Client: The target is a four-helix bundle protein from the Bacteroidota/Chlorobiota group. Its helical surface mixes hydrophobic side chains with lysines, arginines and glutamates, so a binder must cover greasy patches while accommodating charges of both signs. My binder is an antibody Fv, numbered sequentially along each chain.

Target sequence: MSLQNTFVQRTKLFVINVIKLYKELPNTTEAQIIGRQWVRCSSSVGANYRAACRARSQKEFSAKLSIVAEEADESIFWMEILIGVEIMSMEKLNYVFKEARKF

Starting Fv: VH: EVQLLESGGGVVQPGGSLRLSCAASGFTFSNYDMNWVRQAPGRGLEWVSAIDAIDDDTYYADSVKGRFTISRDNSKNTLYLQMNSLRAEDTAVYYCAKDLYGQDPLNEEENQEYWGQGTLVTVSS VL: DIVMTQSPLSLPVTPGEPASISCRSSQSLSNYGFFTDLDWYLQKPGQSPQLLIYLASVRASGVPDRFSGSGSGTDFTLKISRVEAEDVGVYYCMQDLQTPYTFGQGTRLEIK

Consultant: Every structure and binding change I describe is a computational prediction, not an observation. Each mutant is compared with the baseline, meaning the best design so far.

Client: Take heavy-chain Tyr101→Asn / light-chain Asn31→Val. The tyrosine, in CDR-H3, hydrogen-bonds to target Asn94 and packs against it, Tyr95 and Lys98. The asparagine, in CDR-L1, rests on target Phe97. How would you categorise this mutant?

Consultant: As affinity-enhancing in the prediction, so it becomes the baseline. Heavy-chain Asn101 keeps the hydrogen bond and the Tyr95 contact, while light-chain Val31 has no lasting contact with the target. A compact polar group apparently suffices beside target Asn94, but the contacts don't explain the gain, and neither mutation can be credited alone.

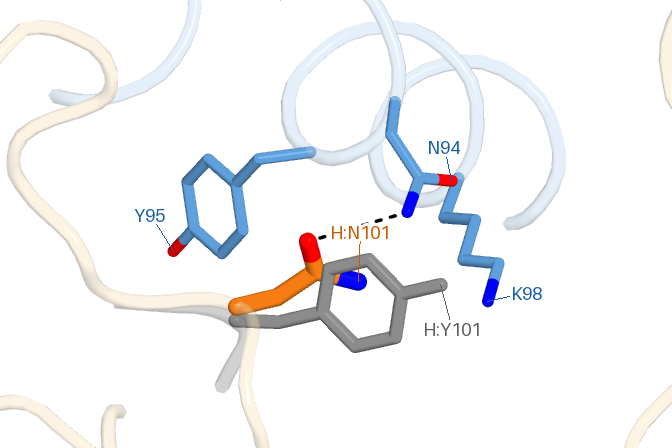
Heavy-chain Tyr101→Asn near target Asn94, Tyr95 and Lys98, with the old side chain gray, the new one orange and target residues blue. These views use one predicted model apiece and draw its polar contacts as dashes; the text follows the consensus of the predictions, so the two can differ.

Client: In CDR-H2, heavy-chain Ile54 lies against target Arg10 and Leu13, while Asp55 touches target Thr6 and forms a salt bridge with Arg10. Is heavy-chain Ile54→Met / Asp55→Ser an upgrade?

Consultant: No, a predicted downgrade. Methionine keeps the isoleucine's partners, but serine offers target Arg10 only a hydrogen bond and leaves Thr6. Losing the charge pairing is the likely cost, though methionine may contribute.

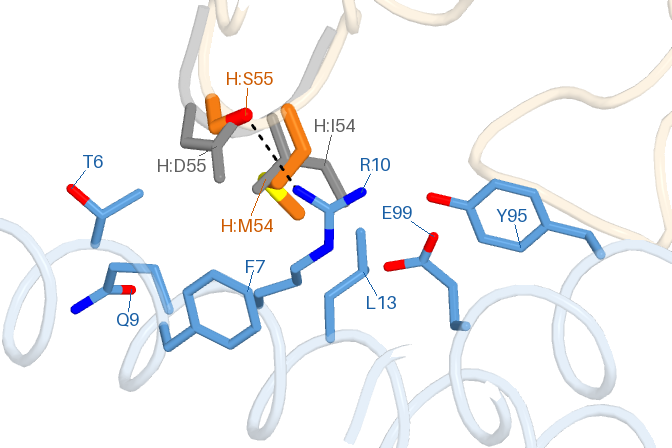
Heavy-chain Ile54→Met / Asp55→Ser near target Thr6, Arg10 and Leu13.

Client: Heavy-chain Gln103 in CDR-H3 contacts target Leu13, and its backbone hydrogen-bonds to target Asn17. Does Gln103→Leu strengthen or weaken the complex?

Consultant: It is predicted to weaken it. Leucine keeps those interactions and adds target Tyr95, but heavy-chain Asp52 loses its salt bridge to target Lys102. The branched side chain may shift the fit enough to outweigh the extra hydrophobic contact.

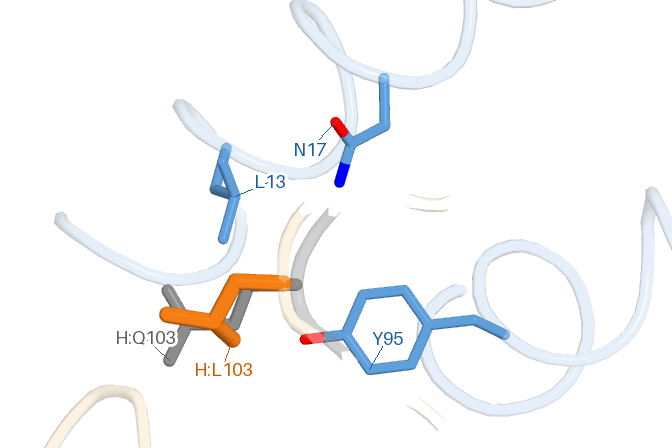
Heavy-chain Gln103→Leu near target Leu13, Asn17 and Tyr95.

Client: Light-chain Phe34 in CDR-L1 covers target Glu80, Ile83 and Gly84, and the framework's Tyr54 leans on target Glu91. Does light-chain Phe34→Leu / Tyr54→Asn strengthen the binder's hold?

Consultant: No, predicted binding gets weaker. Leucine only grazes target Glu80, Ile83 and Met90, and asparagine only brushes target Asn94. The smaller side chains probably cannot fill the space the rings occupy.

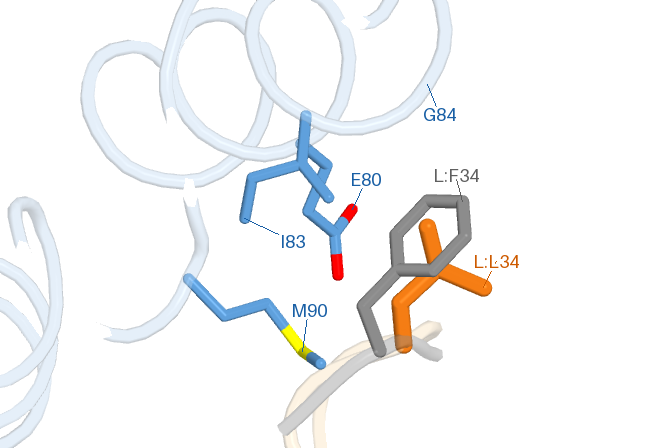
Light-chain Phe34→Leu near target Glu80, Ile83, Gly84 and Met90.

Client: Heavy-chain Gly102 in CDR-H3 hardly reaches target Tyr95, while light-chain Leu55 in CDR-L2 sits against target Met90 and Asn94. Where do you place heavy-chain Gly102→Glu / light-chain Leu55→Phe?

Consultant: Strongly affinity-reducing, by the prediction. No reliable bound arrangement emerges, so I cannot describe new contacts. Both mutations add bulk, and crowding at either position is plausible.

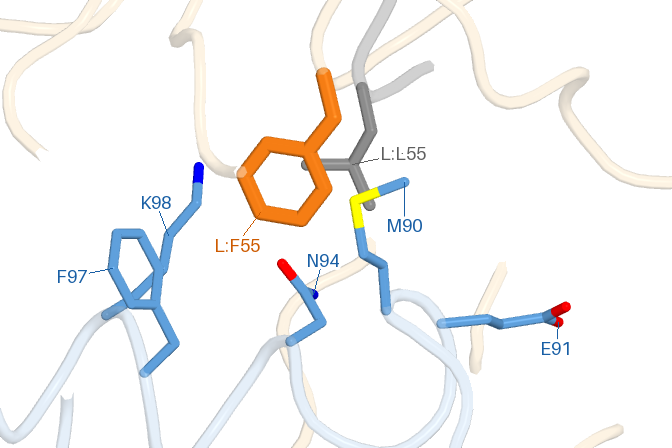
Light-chain Leu55→Phe near target Met90, Glu91 and Asn94.

Client: Would heavy-chain Leu100→Phe / light-chain Leu55→His be an upgrade? The first leucine, in CDR-H3, skims target Asn94, and the second contacts target Met90 and Asn94.

Consultant: No, a large predicted downgrade, and the binding geometry is again uncertain. Both mutants with a ring at light-chain position 55 fare badly, suggesting that leucine's shape suits this spot, but each carries another mutation.

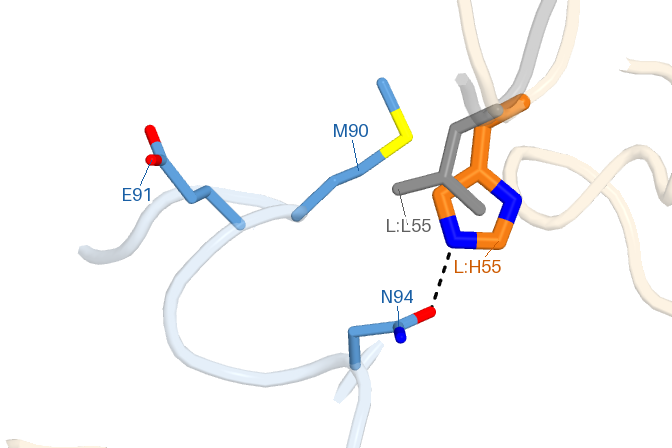
Light-chain Leu55→His near target Met90, Glu91 and Asn94.

Client: Light-chain Phe35 in CDR-L1 nestles among target Ile83, Met90, Leu93 and Phe97, while Ser57 in CDR-L2 lightly touches Met90. Is the complex stronger or weaker with light-chain Phe35→Leu / Ser57→Trp?

Consultant: Much weaker in the prediction, with no trustworthy placement on the target. Leucine may underfill that hydrophobic patch, tryptophan may crowd its edge, or both.

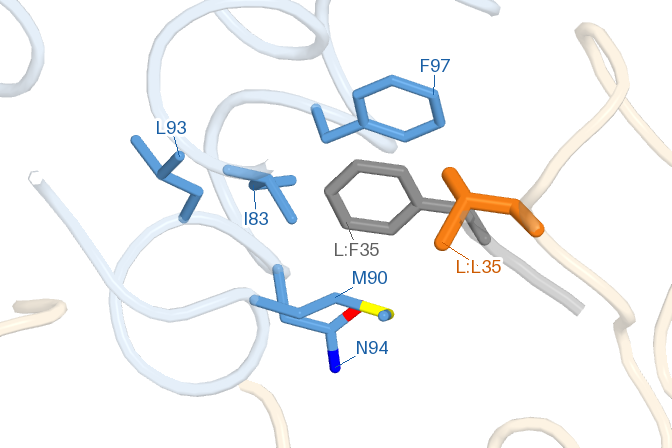
Light-chain Phe35→Leu near target Ile83, Met90, Leu93 and Phe97.

Client: Heavy-chain Asp52 in CDR-H2 makes salt bridges to target Arg10 and Lys102. Does Asp52→Tyr tighten the hold?

Consultant: No, binding is expected to weaken. Tyrosine scarcely meets target Lys102, and the salt bridges disappear, although heavy-chain Asn101 gains packing against target Asn94. This single mutation suggests that the basic pair favors a carboxylate over a neutral ring.

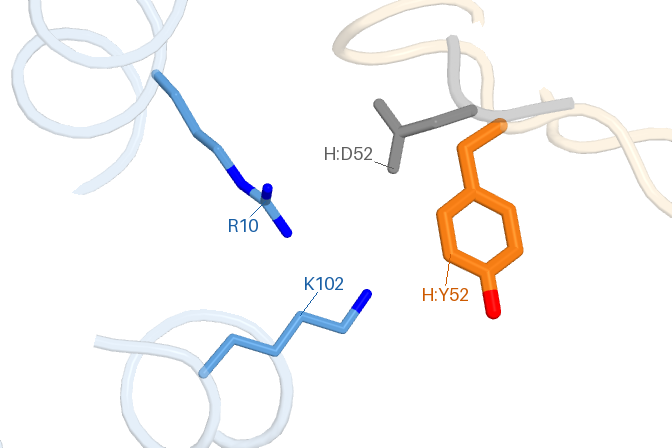
Heavy-chain Asp52→Tyr near target Arg10 and Lys102.

Client: Categorise light-chain Tyr32→Asp / Tyr54→His. Tyr32, in CDR-L1, lies against target Ile76, Glu80 and Phe97, and Tyr54 against target Glu91.

Consultant: Predicted to be affinity-reducing. Aspartate puts a negative charge near target Glu80, and histidine makes only slight contact with Glu91. Light-chain Phe35 picks up target Asn94, but repulsion and lost packing probably outweigh that.

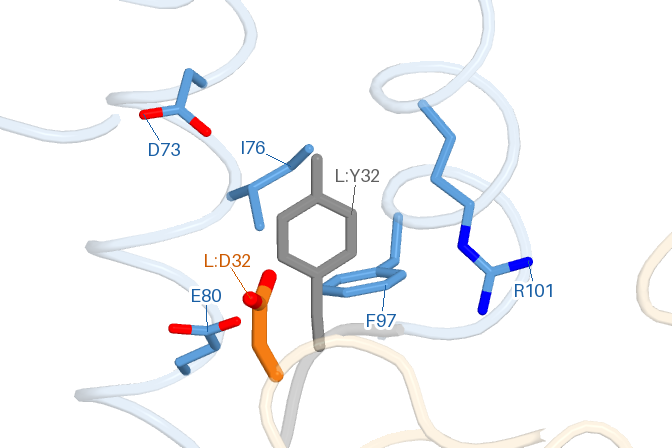
Light-chain Tyr32→Asp near target Ile76, Glu80 and Phe97.

Client: Heavy-chain Ile54 touches target Arg10 and Leu13. Is Ile54→Val an upgrade?

Consultant: No, more of a sidegrade in the prediction, so the baseline keeps isoleucine. Valine, one carbon shorter, retains target Arg10 but loses Leu13. That particular contact seems to contribute little.

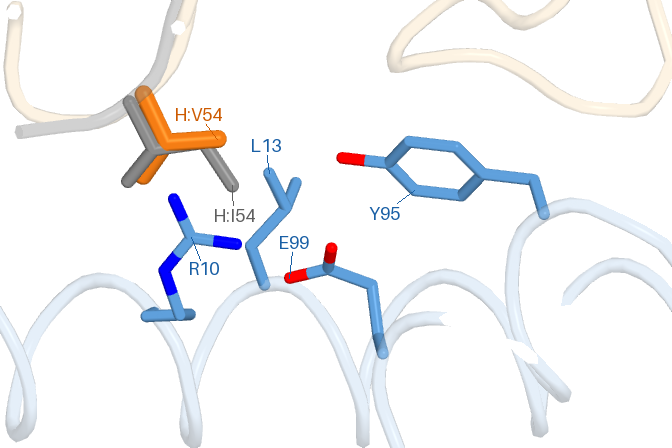
Heavy-chain Ile54→Val near target Arg10 and Leu13.

Client: Does heavy-chain Gly102→Glu on its own strengthen or weaken the complex? The glycine only brushes target Tyr95.

Consultant: It weakens the modelled complex. Glutamate also just brushes Tyr95, and heavy-chain Pro105 gains contact with target Lys20. The contacts don't explain the loss; perhaps the loop needs glycine's backbone freedom. The drop is smaller than when light-chain Leu55→Phe accompanies it, which suggests that phenylalanine adds a cost.

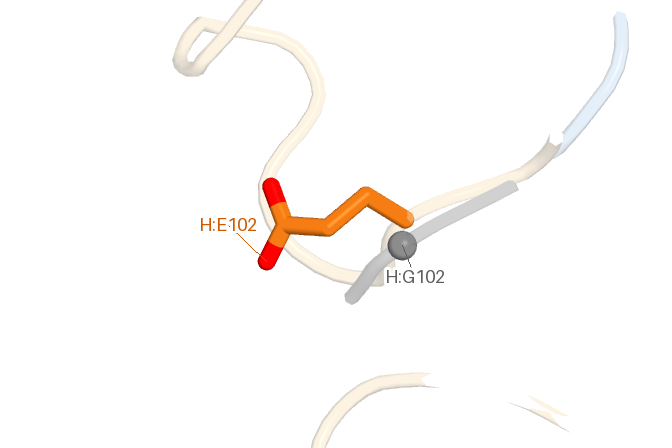
Heavy-chain Gly102→Glu, with no target residue close enough to be drawn.

Client: In CDR-L1, light-chain Gly33 is at the fringe of target Glu80, and Phe34 covers target Glu80, Ile83 and Gly84. Does light-chain Gly33→Pro / Phe34→Tyr strengthen the hold?

Consultant: Yes, it strengthens predicted binding, and both mutations join the baseline. Proline packs against target Glu80, while tyrosine keeps Glu80 and Ile83 and trades Gly84 for Met90. Proline may stiffen the loop while tyrosine preserves a ring of similar size, but their contributions cannot be separated.

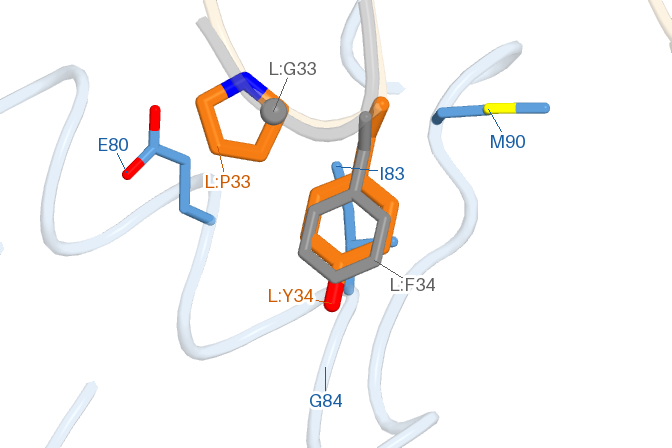
Light-chain Gly33→Pro / Phe34→Tyr near target Glu80, Ile83, Gly84 and Met90.

Client: Heavy-chain Pro105 in CDR-H3 rests against target Asn17 and Leu21. Which category does Pro105→Val fall into?

Consultant: Affinity-enhancing, as computed, and it is carried forward. Valine keeps those partners, reaches target Tyr95 and gains a backbone hydrogen bond to Asn17. Unlike proline, it has a backbone NH available, and its compact hydrophobic side chain seems to fit between target Leu21 and Tyr95.

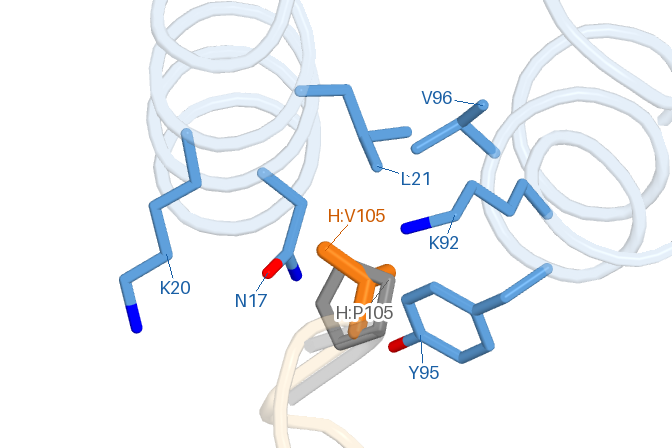
Heavy-chain Pro105→Val near target Asn17, Leu21 and Tyr95.

Client: Is heavy-chain Val105→Leu / light-chain Phe35→Ser an upgrade? The valine engages target Asn17, Leu21 and Tyr95, and the phenylalanine target Ile83, Met90, Leu93 and Phe97.

Consultant: No, a steep predicted downgrade, with no dependable model of the complex. Serine would probably leave the hydrophobic patch uncovered, echoing the earlier mutant that shrinks light-chain Phe35. Leucine's own effect remains unknown.

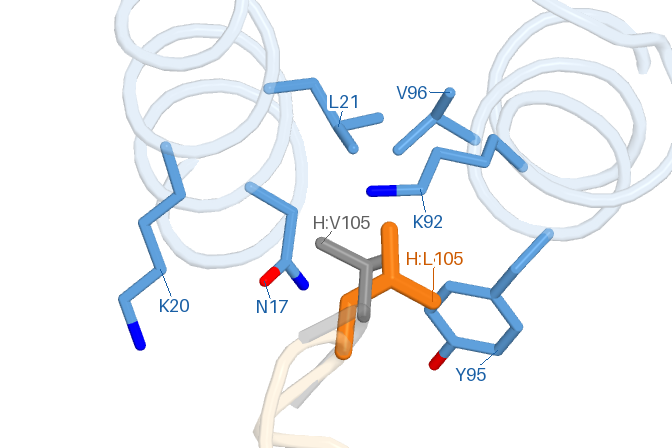
Heavy-chain Val105→Leu near target Asn17, Leu21 and Tyr95.

Client: Does heavy-chain Val105→Asp / light-chain Tyr34→Trp strengthen or weaken the complex? Val105 meets target Asn17, Leu21 and Tyr95, while Tyr34 meets target Glu80, Ile83 and Met90.

Consultant: It is predicted to weaken it greatly. Aspartate merely grazes target Asn17 and Lys92, and tryptophan loses Met90. Nearby, heavy-chain Gln103 leaves target Leu13, and heavy-chain Asp104 and Leu106 lose their salt bridge and packing, respectively, with target Lys20. A charge in valine's hydrophobic niche may dislodge CDR-H3, though tryptophan could share the blame.

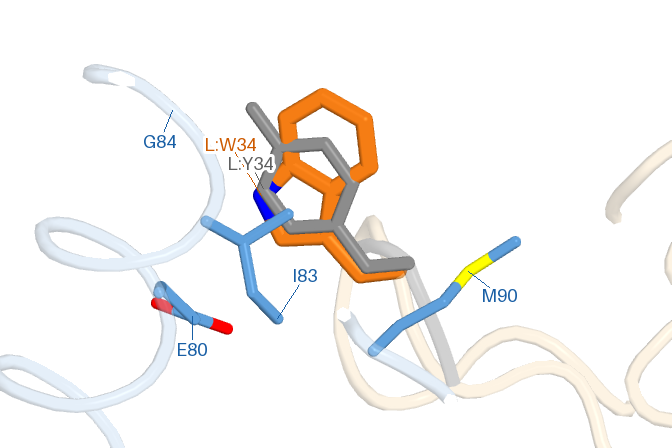
Light-chain Tyr34→Trp near target Glu80, Ile83, Gly84 and Met90.

Client: Light-chain Phe35 occupies the patch of target Ile83, Met90, Leu93 and Phe97, and Asp37, also in CDR-L1, pairs with target Arg101. Does light-chain Phe35→Tyr / Asp37→Arg improve the hold?

Consultant: No, computed binding gets weaker. Tyrosine shifts to target Phe97, Lys98 and Arg101. Arginine hydrogen-bonds to target Asn94 but sits near the positive Lys98. Light-chain Tyr32 and Tyr34 gain target Glu80 and Gly84, respectively, but light-chain Val58 loses target Met90 and light-chain Asp96 loses its salt bridge to Lys98. Reversing the charge likely hurts, and the hydroxyl may suit the greasy patch poorly.

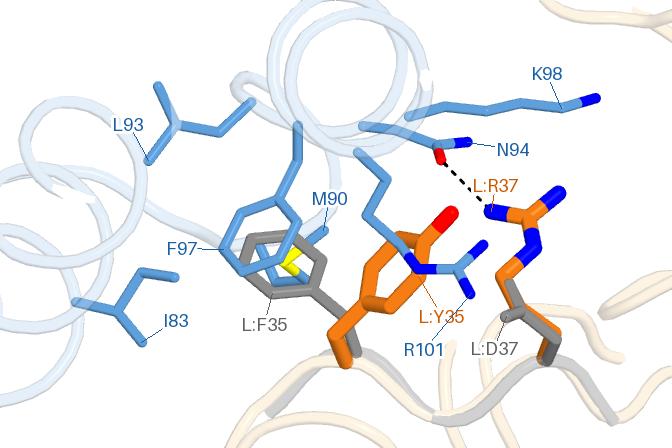
Light-chain Phe35→Tyr / Asp37→Arg near target Ile83, Met90, Phe97, Lys98 and Arg101.

Client: How would you categorise heavy-chain Asp52→Trp / light-chain Tyr54→Ile? The aspartate pairs with target Arg10 and Lys102, and the tyrosine rests on target Glu91.

Consultant: Strongly affinity-reducing in the prediction. Tryptophan hardly contacts target Lys102, isoleucine hardly contacts Glu91, and heavy-chain Asn101 loses its hydrogen bond to target Asn94. As with heavy-chain Asp52→Tyr, a ring seems a poor substitute for the salt bridges, and the thinner light-chain packing may compound the loss.

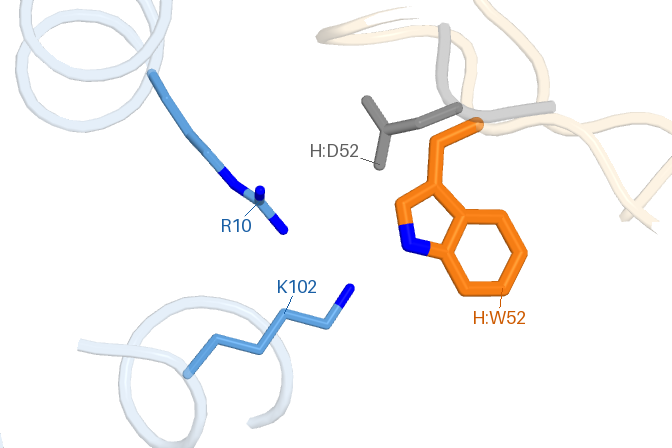
Heavy-chain Asp52→Trp near target Arg10 and Lys102.

Client: Which design comes out best overall?

Consultant: The one carrying heavy-chain Tyr101→Asn / Pro105→Val and light-chain Asn31→Val / Gly33→Pro / Phe34→Tyr. It is predicted to bind far better than the starting design, with a confidently modelled interface.

Final Fv: VH: EVQLLESGGGVVQPGGSLRLSCAASGFTFSNYDMNWVRQAPGRGLEWVSAIDAIDDDTYYADSVKGRFTISRDNSKNTLYLQMNSLRAEDTAVYYCAKDLNGQDVLNEEENQEYWGQGTLVTVSS VL: DIVMTQSPLSLPVTPGEPASISCRSSQSLSVYPYFTDLDWYLQKPGQSPQLLIYLASVRASGVPDRFSGSGSGTDFTLKISRVEAEDVGVYYCMQDLQTPYTFGQGTRLEIK

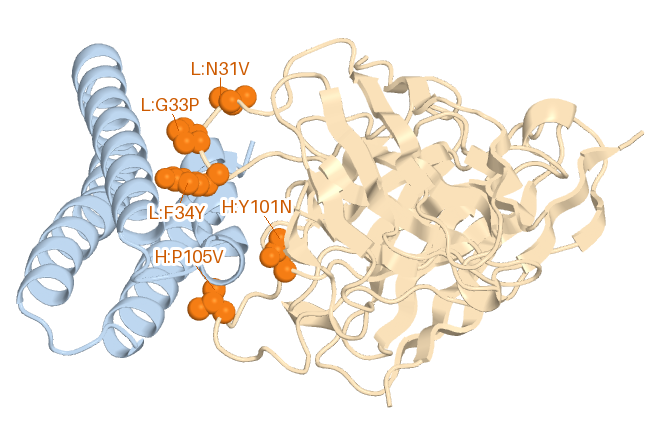
The whole final complex, with the target pale blue, the binder pale orange and side chains that differ from the start as orange spheres.

Client: So what does this target want from a binder?

Consultant: The predictions favor close hydrophobic packing bordered by acidic side chains. Light-chain Phe35 covers target Ile83, Met90, Leu93 and Phe97, supported by light-chain Tyr32, Pro33, Tyr34, Tyr54 and Leu55, though the evidence for each comes from paired mutations. In CDR-H3, they favor a compact hydrophobic residue, heavy-chain Val105, against target Leu21 and Tyr95, with its backbone bonded to Asn17. Heavy-chain Asn101 supplies a polar partner for target Asn94, and heavy-chain Gly102 and Gln103 are preferred to the replacements tried.

Among the charges, the clearest case is heavy-chain Asp52 facing target Arg10 and Lys102. In the final model, heavy-chain Asp55, Asp104 and Glu108 also pair with target Arg10, Lys20 and Lys92, respectively, and light-chain Asp37 and Asp96 with target Arg101 and Lys98.

The predictions disfavor mutants that remove those acids where tested, shrink the light-chain aromatics, put a ring at light-chain position 55 or a charge at heavy-chain position 105, or bring like charges near target Glu80 or Lys98.